The site is a hard mix to satisfy with one surface. Acidic and basic side chains sit close together on flexible loops, small glycines offer little to hold, and a short aromatic stretch lies alongside. A binder must meet charges of both signs without placing like beside like, and still find something greasy to rest on.

The target is a PemK/MazF family toxin from Alphaproteobacteria, the toxin half of a type II toxin-antitoxin system. Every structure here is modelled, and every effect on binding is a prediction drawn from those modelled interfaces, not a measurement.

Target sequence: MIEEGDIWDYPYLWRWQDGRGETEGRKTRPCALAVKVAVTPQQTRLYFLAITSKKPDSKTTALQIPDTERHRARLSTDLDLWVILEECNVDILEDSFYFEQSGKIGQFSSTFLKNIKSELRAIIQKKKFLTVKRTD

The starting binder is a 93-residue miniprotein that meets the target with two helices.

Starting binder sequence: DSLYQSELRIFEKAIQRKRKHLRKLVKRKPPAERPAAAAEAVKKVNRHYSRSFGKYLRRNRGRMSKGEIARAQAELAKILARAMAEFLRRVRQ

Structure prediction before any mutation:
């Protein structure tokens, strides 16, 4: 089962890495599945947000993951973690080379997912949201 | 290290992660299905990384000589061949 709010180990490609021609992602990392859209019965679009332990600078739009959510989601309890909101990776479930269905780490609560989606909607409205496509 | 050598290391790490994942997926299949699944996985891996590395090289052509491009392509081919040989050995175990 693949659901919004899930956290997947995913070879996330940062926008700046894509901009310099990288394609693979330097490592896998926890990523939040913020949006799942059935475009057709055979095409499901997945939107992954990066989770990082590197404190974002003041100009980066991010949401700190509460301690209770880190524990609930089986994320590190020793490190502060943030969901980066200003970019995502977009993939097509049925055609993805990078998405591995055995890589589920955990899941956020519905409350925290609603927070992520609310913040994401605001950033998209301001046209400050960037995507990296992982499927051709 | 040159720019393309750093990218080759990124690719090698990605290829090795994929190899290990694909071994697990193939080993979950009934034994009779495993040879075909492994062959398809090899084709898919080779196609993907050849295309992706080709994209990298095209984006960085202005920073590389023709000799560097040829060497980078040959290095990737070696990385893929070694990883896929190891994948096939592990699937048979």
């Amino acid at each position: 089962m693949i659901e919004e709010g899930d956290i997947w180990d995913y070879p996330y490609l940062w926008r700046w890495q894509d901009g310099r021609g990288e394609t693979e992602g330097r490592k896998t990392r926890p990523c939040a599945l913020a949006v799942k859209v059935a475009v057709t019965p055979q095409q499901t679009r997945l939107y992954f947000l990066a989770i990082t332990s590197k404190k974002p600078d003041s100009k980066t739009t991010a949401l700190q993951i509460p301690d209770t959510e880190r524990h609930r989601a089986r994320l590190s309890t020793d490190l502060d973690l943030w969901v980066i909101l200003e970019e995502c990776n977009v993939d097509i479930l049925e055609d993805s080379f990078y998405f591995e269905q055995s890589g589920k780490i955990g899941q956020f609560s519905s409350t925290f997912l609603k927070n992520i989606k609310s913040e994401l909607r605001a950033i998209i409205q301001k046209k400050k949201f960037l995507t990296v496509k992982r499927t051709d | 290290d040159s720019l393309y050598q750093s990218e080759l290391r990124i690719f090698e790490k990605a290829i090795q992660r994929k190899r290990k994942h694909l071994r697990k997926l193939v080993k979950r299949k009934p034994p009779a299905e495993r040879p075909a699944a492994a062959a398809e996985a090899v084709k898919k891996v080779n196609r993907h990384y050849s295309r992706s590395f080709g994209k990298y090289l095209r984006r960085n052509r202005g920073r590389m000589s023709k000799g560097e491009i040829a060497r980078a392509q040959a290095e990737l081919a070696k990385i893929l061949a070694r990883a896929m040989a190891e994948f096939l050995r592990r699937v048979r175990q």

On the binder's helix 1, Ile10 lies against the target's Arg26, Phe11 and Ala14 against Glu24, and Lys18 reaches Phe97 and Glu100. On helix 2, His48 and Tyr49 cover Glu24 and the aromatic stretch, while Arg59 works near Asp18 and Gly21. Each variant below is compared with the working design, the best one so far.

The first variant is Arg59→Lys, on helix 2. Arg59 forms a salt bridge with the target's Asp18, hydrogen-bonds to that residue's backbone and packs against Gly21. The edit is worth a look, because it is predicted to improve binding, and Lys59 enters the working design. Lys59 keeps only the packing on Gly21, while the binder's Asn60 gains a hydrogen bond to the backbone of Arg20. That new bond may help, but the contacts don't really explain why losing a salt bridge pays.

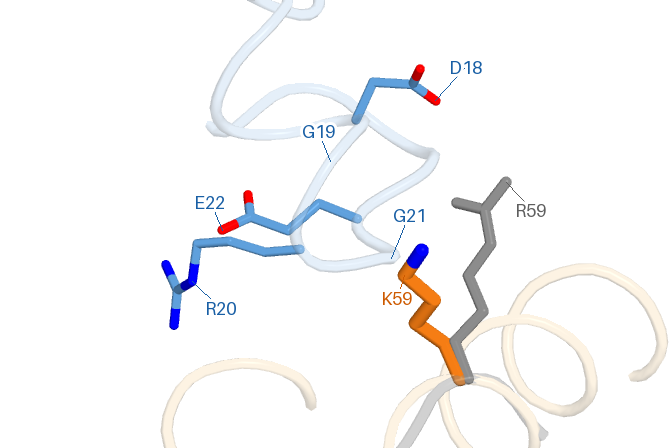
Arg59→Lys in close-up, with the old side chain in gray, the new one in orange and the target's Asp18, Gly19, Arg20, Gly21 and Glu22 in blue. Dashes in these pictures mark polar contacts in a single prediction; the text counts only contacts that most of the models share.

Next comes Ser6→Glu, on helix 1, where Ser6 has no lasting contact with the target. Predicted change in binding: none. The working design stays as it is. Glu6 does form salt bridges with the target's Arg20 and Arg26. Perhaps these charges gain little from each other because they must give up water to pair.

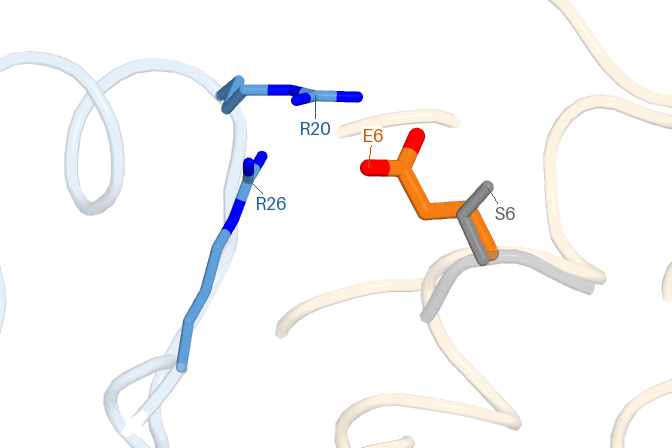
Ser6→Glu beside the target's Arg20 and Arg26.

The next variant is Lys18→Met, on helix 1. Lys18 packs on the target's Phe97, hydrogen-bonds to its backbone and forms a salt bridge with Glu100. It seems that this edit, placed in the working design, is strongly unfavorable to predicted binding, so it is dropped. Met18 still packs on Phe97, but His48 and Ser52 lose their hydrogen bonds to Glu24, and Tyr49 loses Phe97. The likely reason is that Met has no charge to offer Glu100.

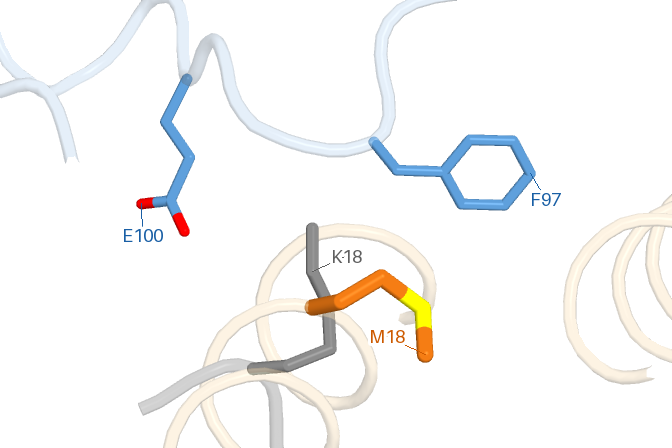
Lys18→Met near the target's Phe97 and Glu100.

Three edits arrive together in Ile10→Leu/Ser52→Phe/Asn60→Glu. Ile10 packs on the target's Arg26, Ser52 touches Thr23 and hydrogen-bonds to Glu24, and Asn60 hydrogen-bonds to the backbone of Arg20. Relative to the working design, predicted binding deteriorates badly, and none of the three is kept. The model finds no placement it trusts, so there are no new contacts to read, and this variant can't say which edit does the damage.

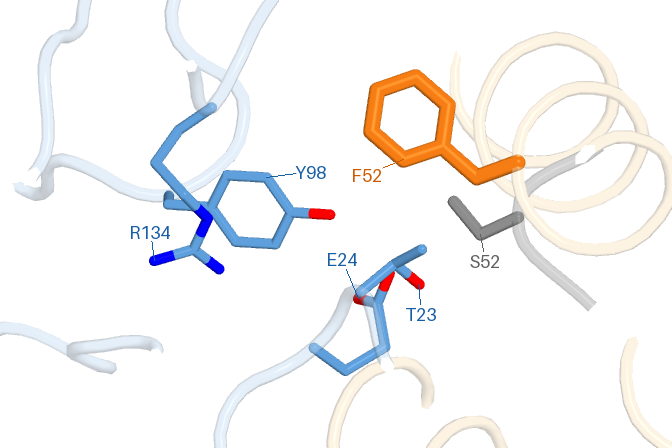
Ser52→Phe, one of the three edits, with the target's Thr23, Glu24, Tyr98 and Arg134.

His21→Phe is a single edit on helix 1, at a residue that packs against the target's Glu100. It is predicted to leave affinity for the target as it is, and the working design keeps His21. Phe21 rests on Glu100 as before, and the binder's Lys55 now packs on Thr23. One flat aromatic ring seems to stand in for another here.

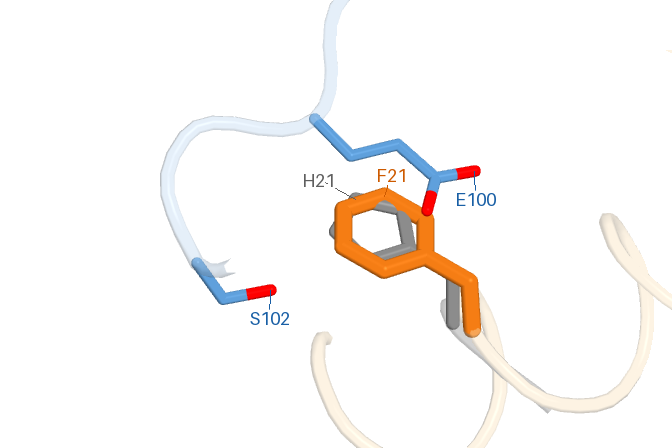
His21→Phe with the target's Glu100 and Ser102.

In His48→Tyr, the edit falls on helix 2, where His48 hydrogen-bonds to the target's Glu24 and Tyr98 and packs on Phe97 and Tyr98. This one is worth a look, because it is predicted to impair binding severely; His48 remains. No trustworthy pose comes out, so the new contacts are unknown. Tyr is also aromatic and polar, but larger, and may simply not fit the space that His48 fills.

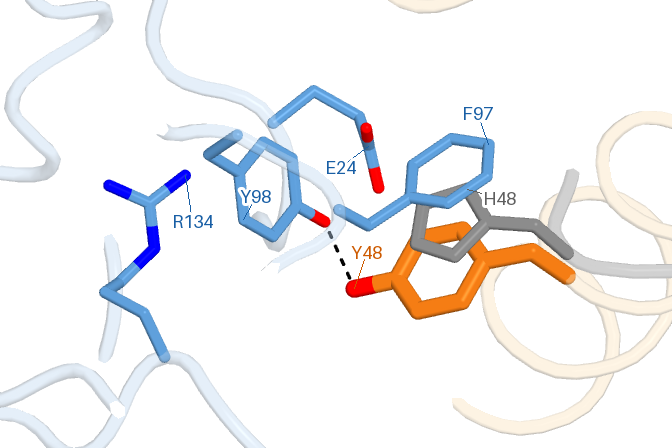
His48→Tyr among the target's Glu24, Phe97, Tyr98 and Arg134.

Phe11→Tyr/Tyr49→Phe/Asn60→Ser changes both helices. Phe11 packs on the target's Glu24, Tyr49 on Glu24 and Phe97, and Asn60 hydrogen-bonds to the backbone of Arg20. Predicted change in binding: a decrease, so the working design stands. Tyr11 stays on Glu24 and adds a hydrogen bond to Thr23, and Phe49 keeps both of its contacts. Ser60 has no lasting contact. Losing the bond to Arg20 may contribute, though the three edits can't be told apart.

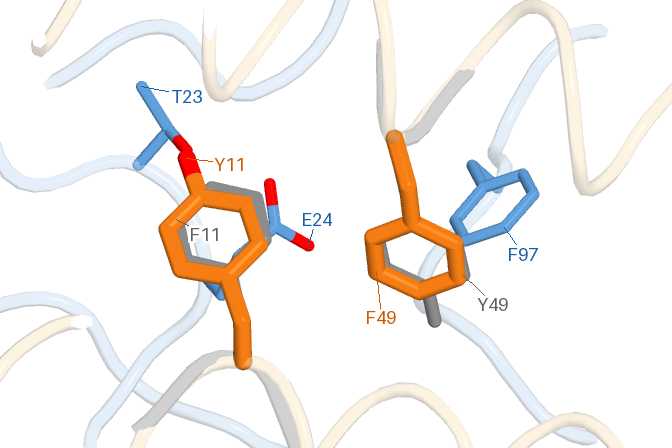
Phe11→Tyr and Tyr49→Phe near the target's Thr23, Glu24 and Phe97.

His48→Val returns to the residue that bridges the target's Glu24 and its aromatic stretch. It seems that this edit, too, is highly unfavorable to predicted binding, and His48 stays. Val48 packs on Phe97 alone. The binder's Lys44 also moves onto Phe97, while Lys55 loses a salt bridge with Asp136. Val is nonpolar, so it probably can't replace the hydrogen bonds to Glu24 and Tyr98.

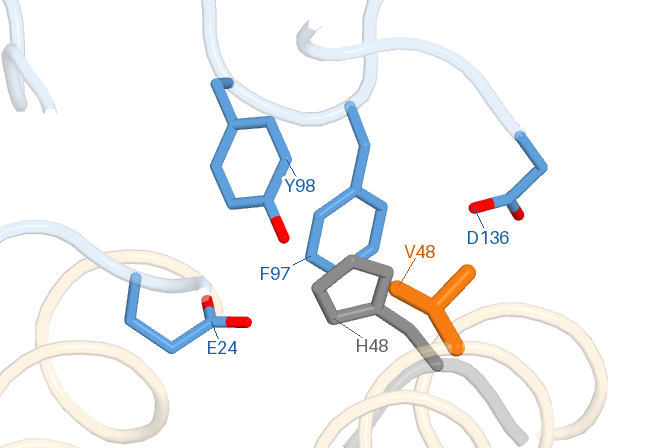
His48→Val with the target's Glu24, Phe97, Tyr98 and Asp136.

The next variant is Arg17→Gln/Lys18→Ala/Lys59→Asn. Arg17 forms salt bridges with the target's Asp9 and Glu100 and packs on Thr28, Lys18 holds Phe97 and Glu100, and Lys59 packs on Gly21. Against the working design, predicted binding deteriorates greatly, and all three edits are discarded. The model gives no dependable pose. Together the edits remove three positive charges from a binder facing several acidic residues, which may be the trouble, but their shares remain unknown.

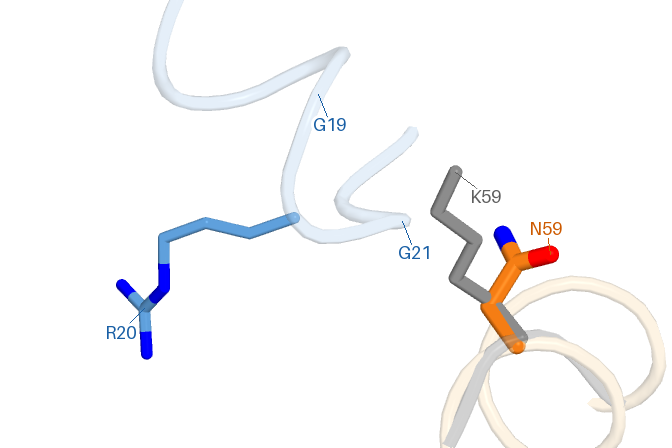
Lys59→Asn, one of the three edits, laid onto the earlier design's pose beside the target's Gly19, Arg20 and Gly21.

Lys55→Tyr replaces a helix 2 residue that forms a salt bridge with the target's Asp136. The edit is expected to leave affinity unchanged, so Lys55 is retained. Tyr55 packs on Gly21 and Thr23 instead. The packing of its ring perhaps makes up for the lost charge pair.

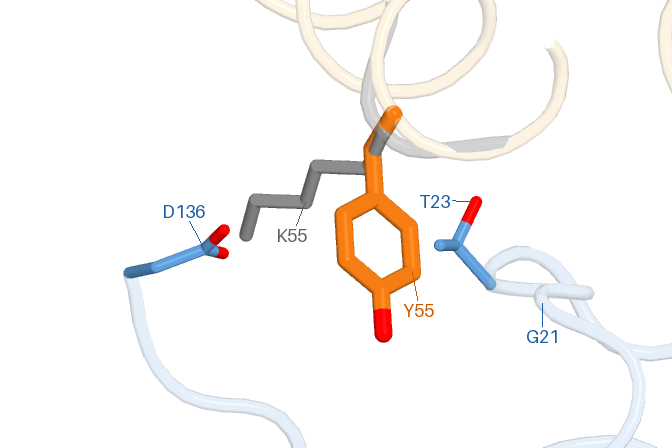
Lys55→Tyr with the target's Gly21, Thr23 and Asp136.

Ser52→Ala tests one position alone. Ser52 packs on the target's Thr23 and hydrogen-bonds to Glu24. The edit is worth a look, because it doesn't move predicted binding; the working design keeps Ser52. Ala52 still packs on Thr23 but can't make the hydrogen bond, and the binder's Lys55 loses Asp136. Neither lost contact seems to count for much here.

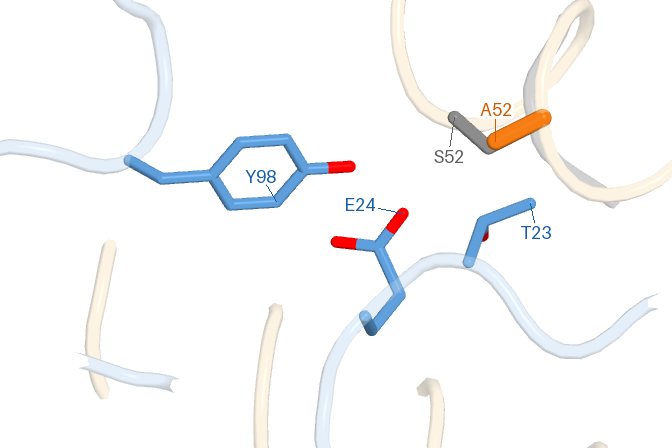
Ser52→Ala near the target's Thr23, Glu24 and Tyr98.

Phe11→Leu/Lys44→Ile/Tyr56→Arg follows. Phe11 packs on the target's Glu24, Lys44 only grazes Phe97, and Tyr56 packs on Gly21. Predicted change in binding: a large decrease, and nothing is carried forward. Yet Leu11 stays on Glu24, Ile44 packs on Phe97, and Arg56 packs on Gly21 and hydrogen-bonds to the backbones of Arg20 and Gly21. Arg17 gains the backbone of Gly25, while Asn60 loses that of Arg20. The contacts don't account for so large a drop.

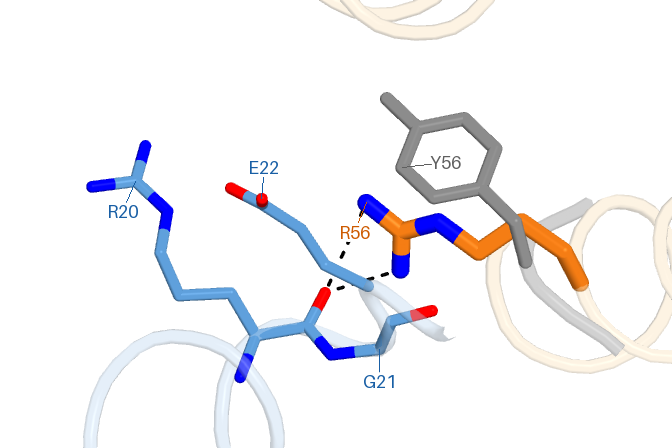
Tyr56→Arg, one of the three edits, with the target's Arg20, Gly21 and Glu22.

Ile10→Leu now appears on its own, at the helix 1 residue that packs on the target's Arg26. It seems that this edit alone is very unfavorable to predicted binding, so Ile10 stays. It could therefore account for much of the loss in the earlier triple variant. Leu10 still packs on Arg26. The two side chains match in size and polarity, so shape may matter, but the contacts don't show how.

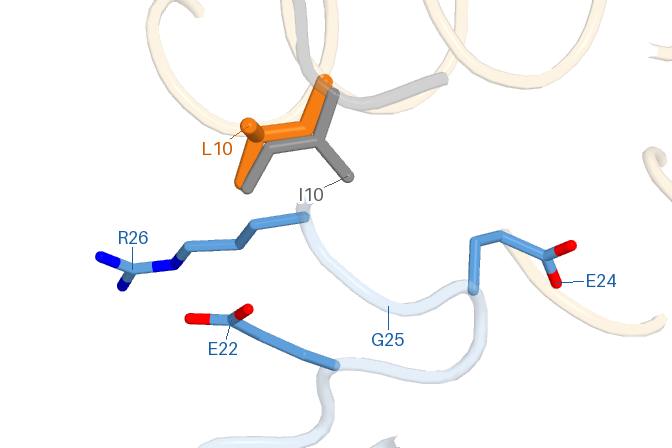
Ile10→Leu among the target's Glu22, Glu24, Gly25 and Arg26.

In Glu7→Lys, the old residue packs on the target's Glu22 despite sharing its negative charge. Relative to the working design, predicted binding deteriorates sharply, and Glu7 is kept. Lys7 packs on Glu22 and forms the salt bridge one might hope for, but it also sits close to Arg26. Repulsion between those two positive charges may outweigh the gain.

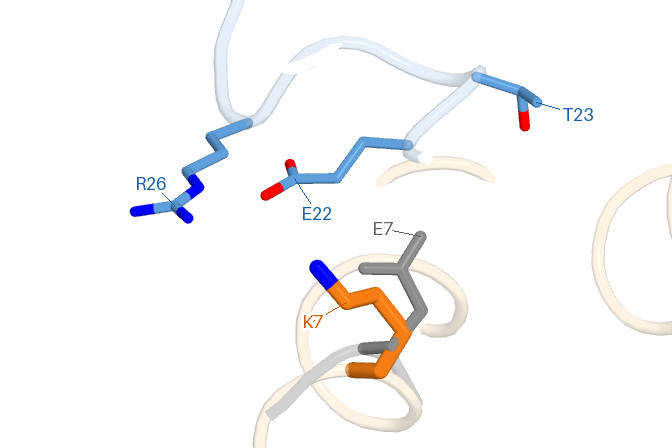
Glu7→Lys with the target's Glu22, Thr23 and Arg26.

Ala14→Lys/Ser52→Arg/Tyr56→Leu changes three contact residues: Ala14 packs on the target's Glu24, Ser52 touches Thr23 and Glu24, and Tyr56 packs on Gly21. The set is predicted to weaken affinity drastically, and the working design is unchanged. No reliable pose emerges. A long Lys14 may crowd a place that suits small Ala14, but the edits can't be separated.

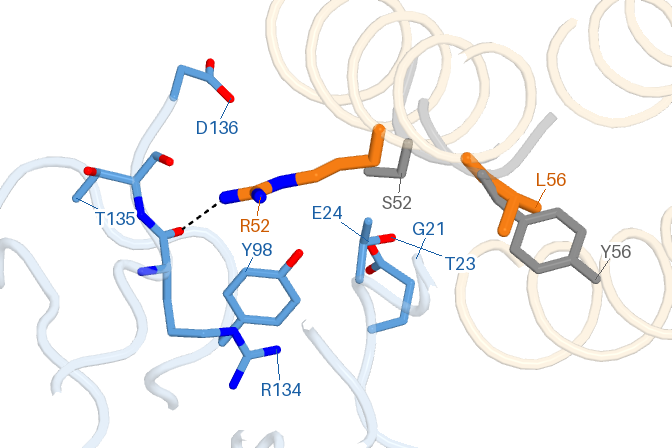
Ser52→Arg and Tyr56→Leu near the target's Gly21, Thr23, Glu24, Tyr98, Arg134, Thr135 and Asp136.

Glu7→Ile/Tyr49→Phe/Ser52→His also changes three residues. Glu7 sits by the target's Glu22, Tyr49 packs on Glu24 and Phe97, and Ser52 touches Thr23 and Glu24. The combination is worth a look, because it is predicted to improve binding, and all three edits join the working design. His52 packs on Thr23 and hydrogen-bonds to Thr23, Glu24 and Tyr98. Phe49 keeps its contacts, Ile7 only grazes Glu22, Tyr56 now also packs on Glu22, and Lys55 loses Asp136. The extra hydrogen bonds of His52 are a likely contributor, though no variant isolates them.

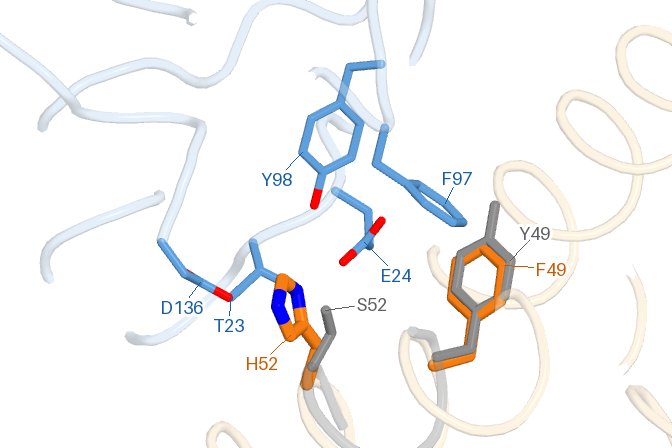
Tyr49→Phe and Ser52→His with the target's Thr23, Glu24, Phe97, Tyr98 and Asp136.

This last variant is the overall best. It carries Glu7→Ile, Tyr49→Phe, Ser52→His and Arg59→Lys, and is predicted to bind far better than the starting binder.

Final binder sequence: DSLYQSILRIFEKAIQRKRKHLRKLVKRKPPAERPAAAAEAVKKVNRHFSRHFGKYLRKNRGRMSKGEIARAQAELAKILARAMAEFLRRVRQ

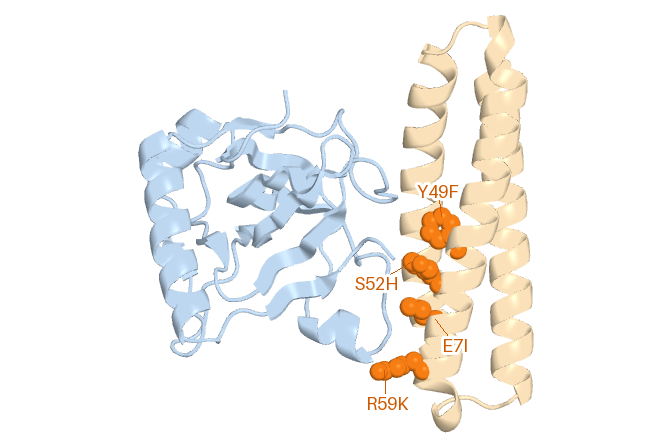
The whole final complex, with the target in pale blue, the binder in pale orange and the side chains that differ from the start as orange spheres.

What does this target want from a binder? The predictions favor His48 most clearly: it is polar, aromatic and modest in size, between Glu24 and the Phe97-Tyr98 stretch, and both Tyr and Val fail there. They favor Lys18, whose long, positively charged chain can serve Phe97 and Glu100 together, and Ile10 against Arg26, where even Leu costs a great deal. At position 59, Lys is preferred to Arg beside Gly21.

Position 52 accepts Ala without a change, and His there belongs to the best combination; Phe and Arg appear only in failing groups, so their own effects are unknown. Phe49 occurs in both a losing and a winning group, so it is compatible with good predicted binding but not proven helpful. Positions 6, 21 and 55 tolerate the single edits tried. Keeping Phe11, Ala14, Arg17, Tyr56 and Asn60 is the cautious choice, since their replacements were tried only in groups that did worse.

Above all, avoid a positive charge at position 7, near Arg26. A new salt bridge is no guarantee of gain: Glu6 makes two to no effect, and Lys7 makes one at a heavy predicted cost. On a surface this mixed, it pays to check every neighbor of a new charge, not just its intended partner.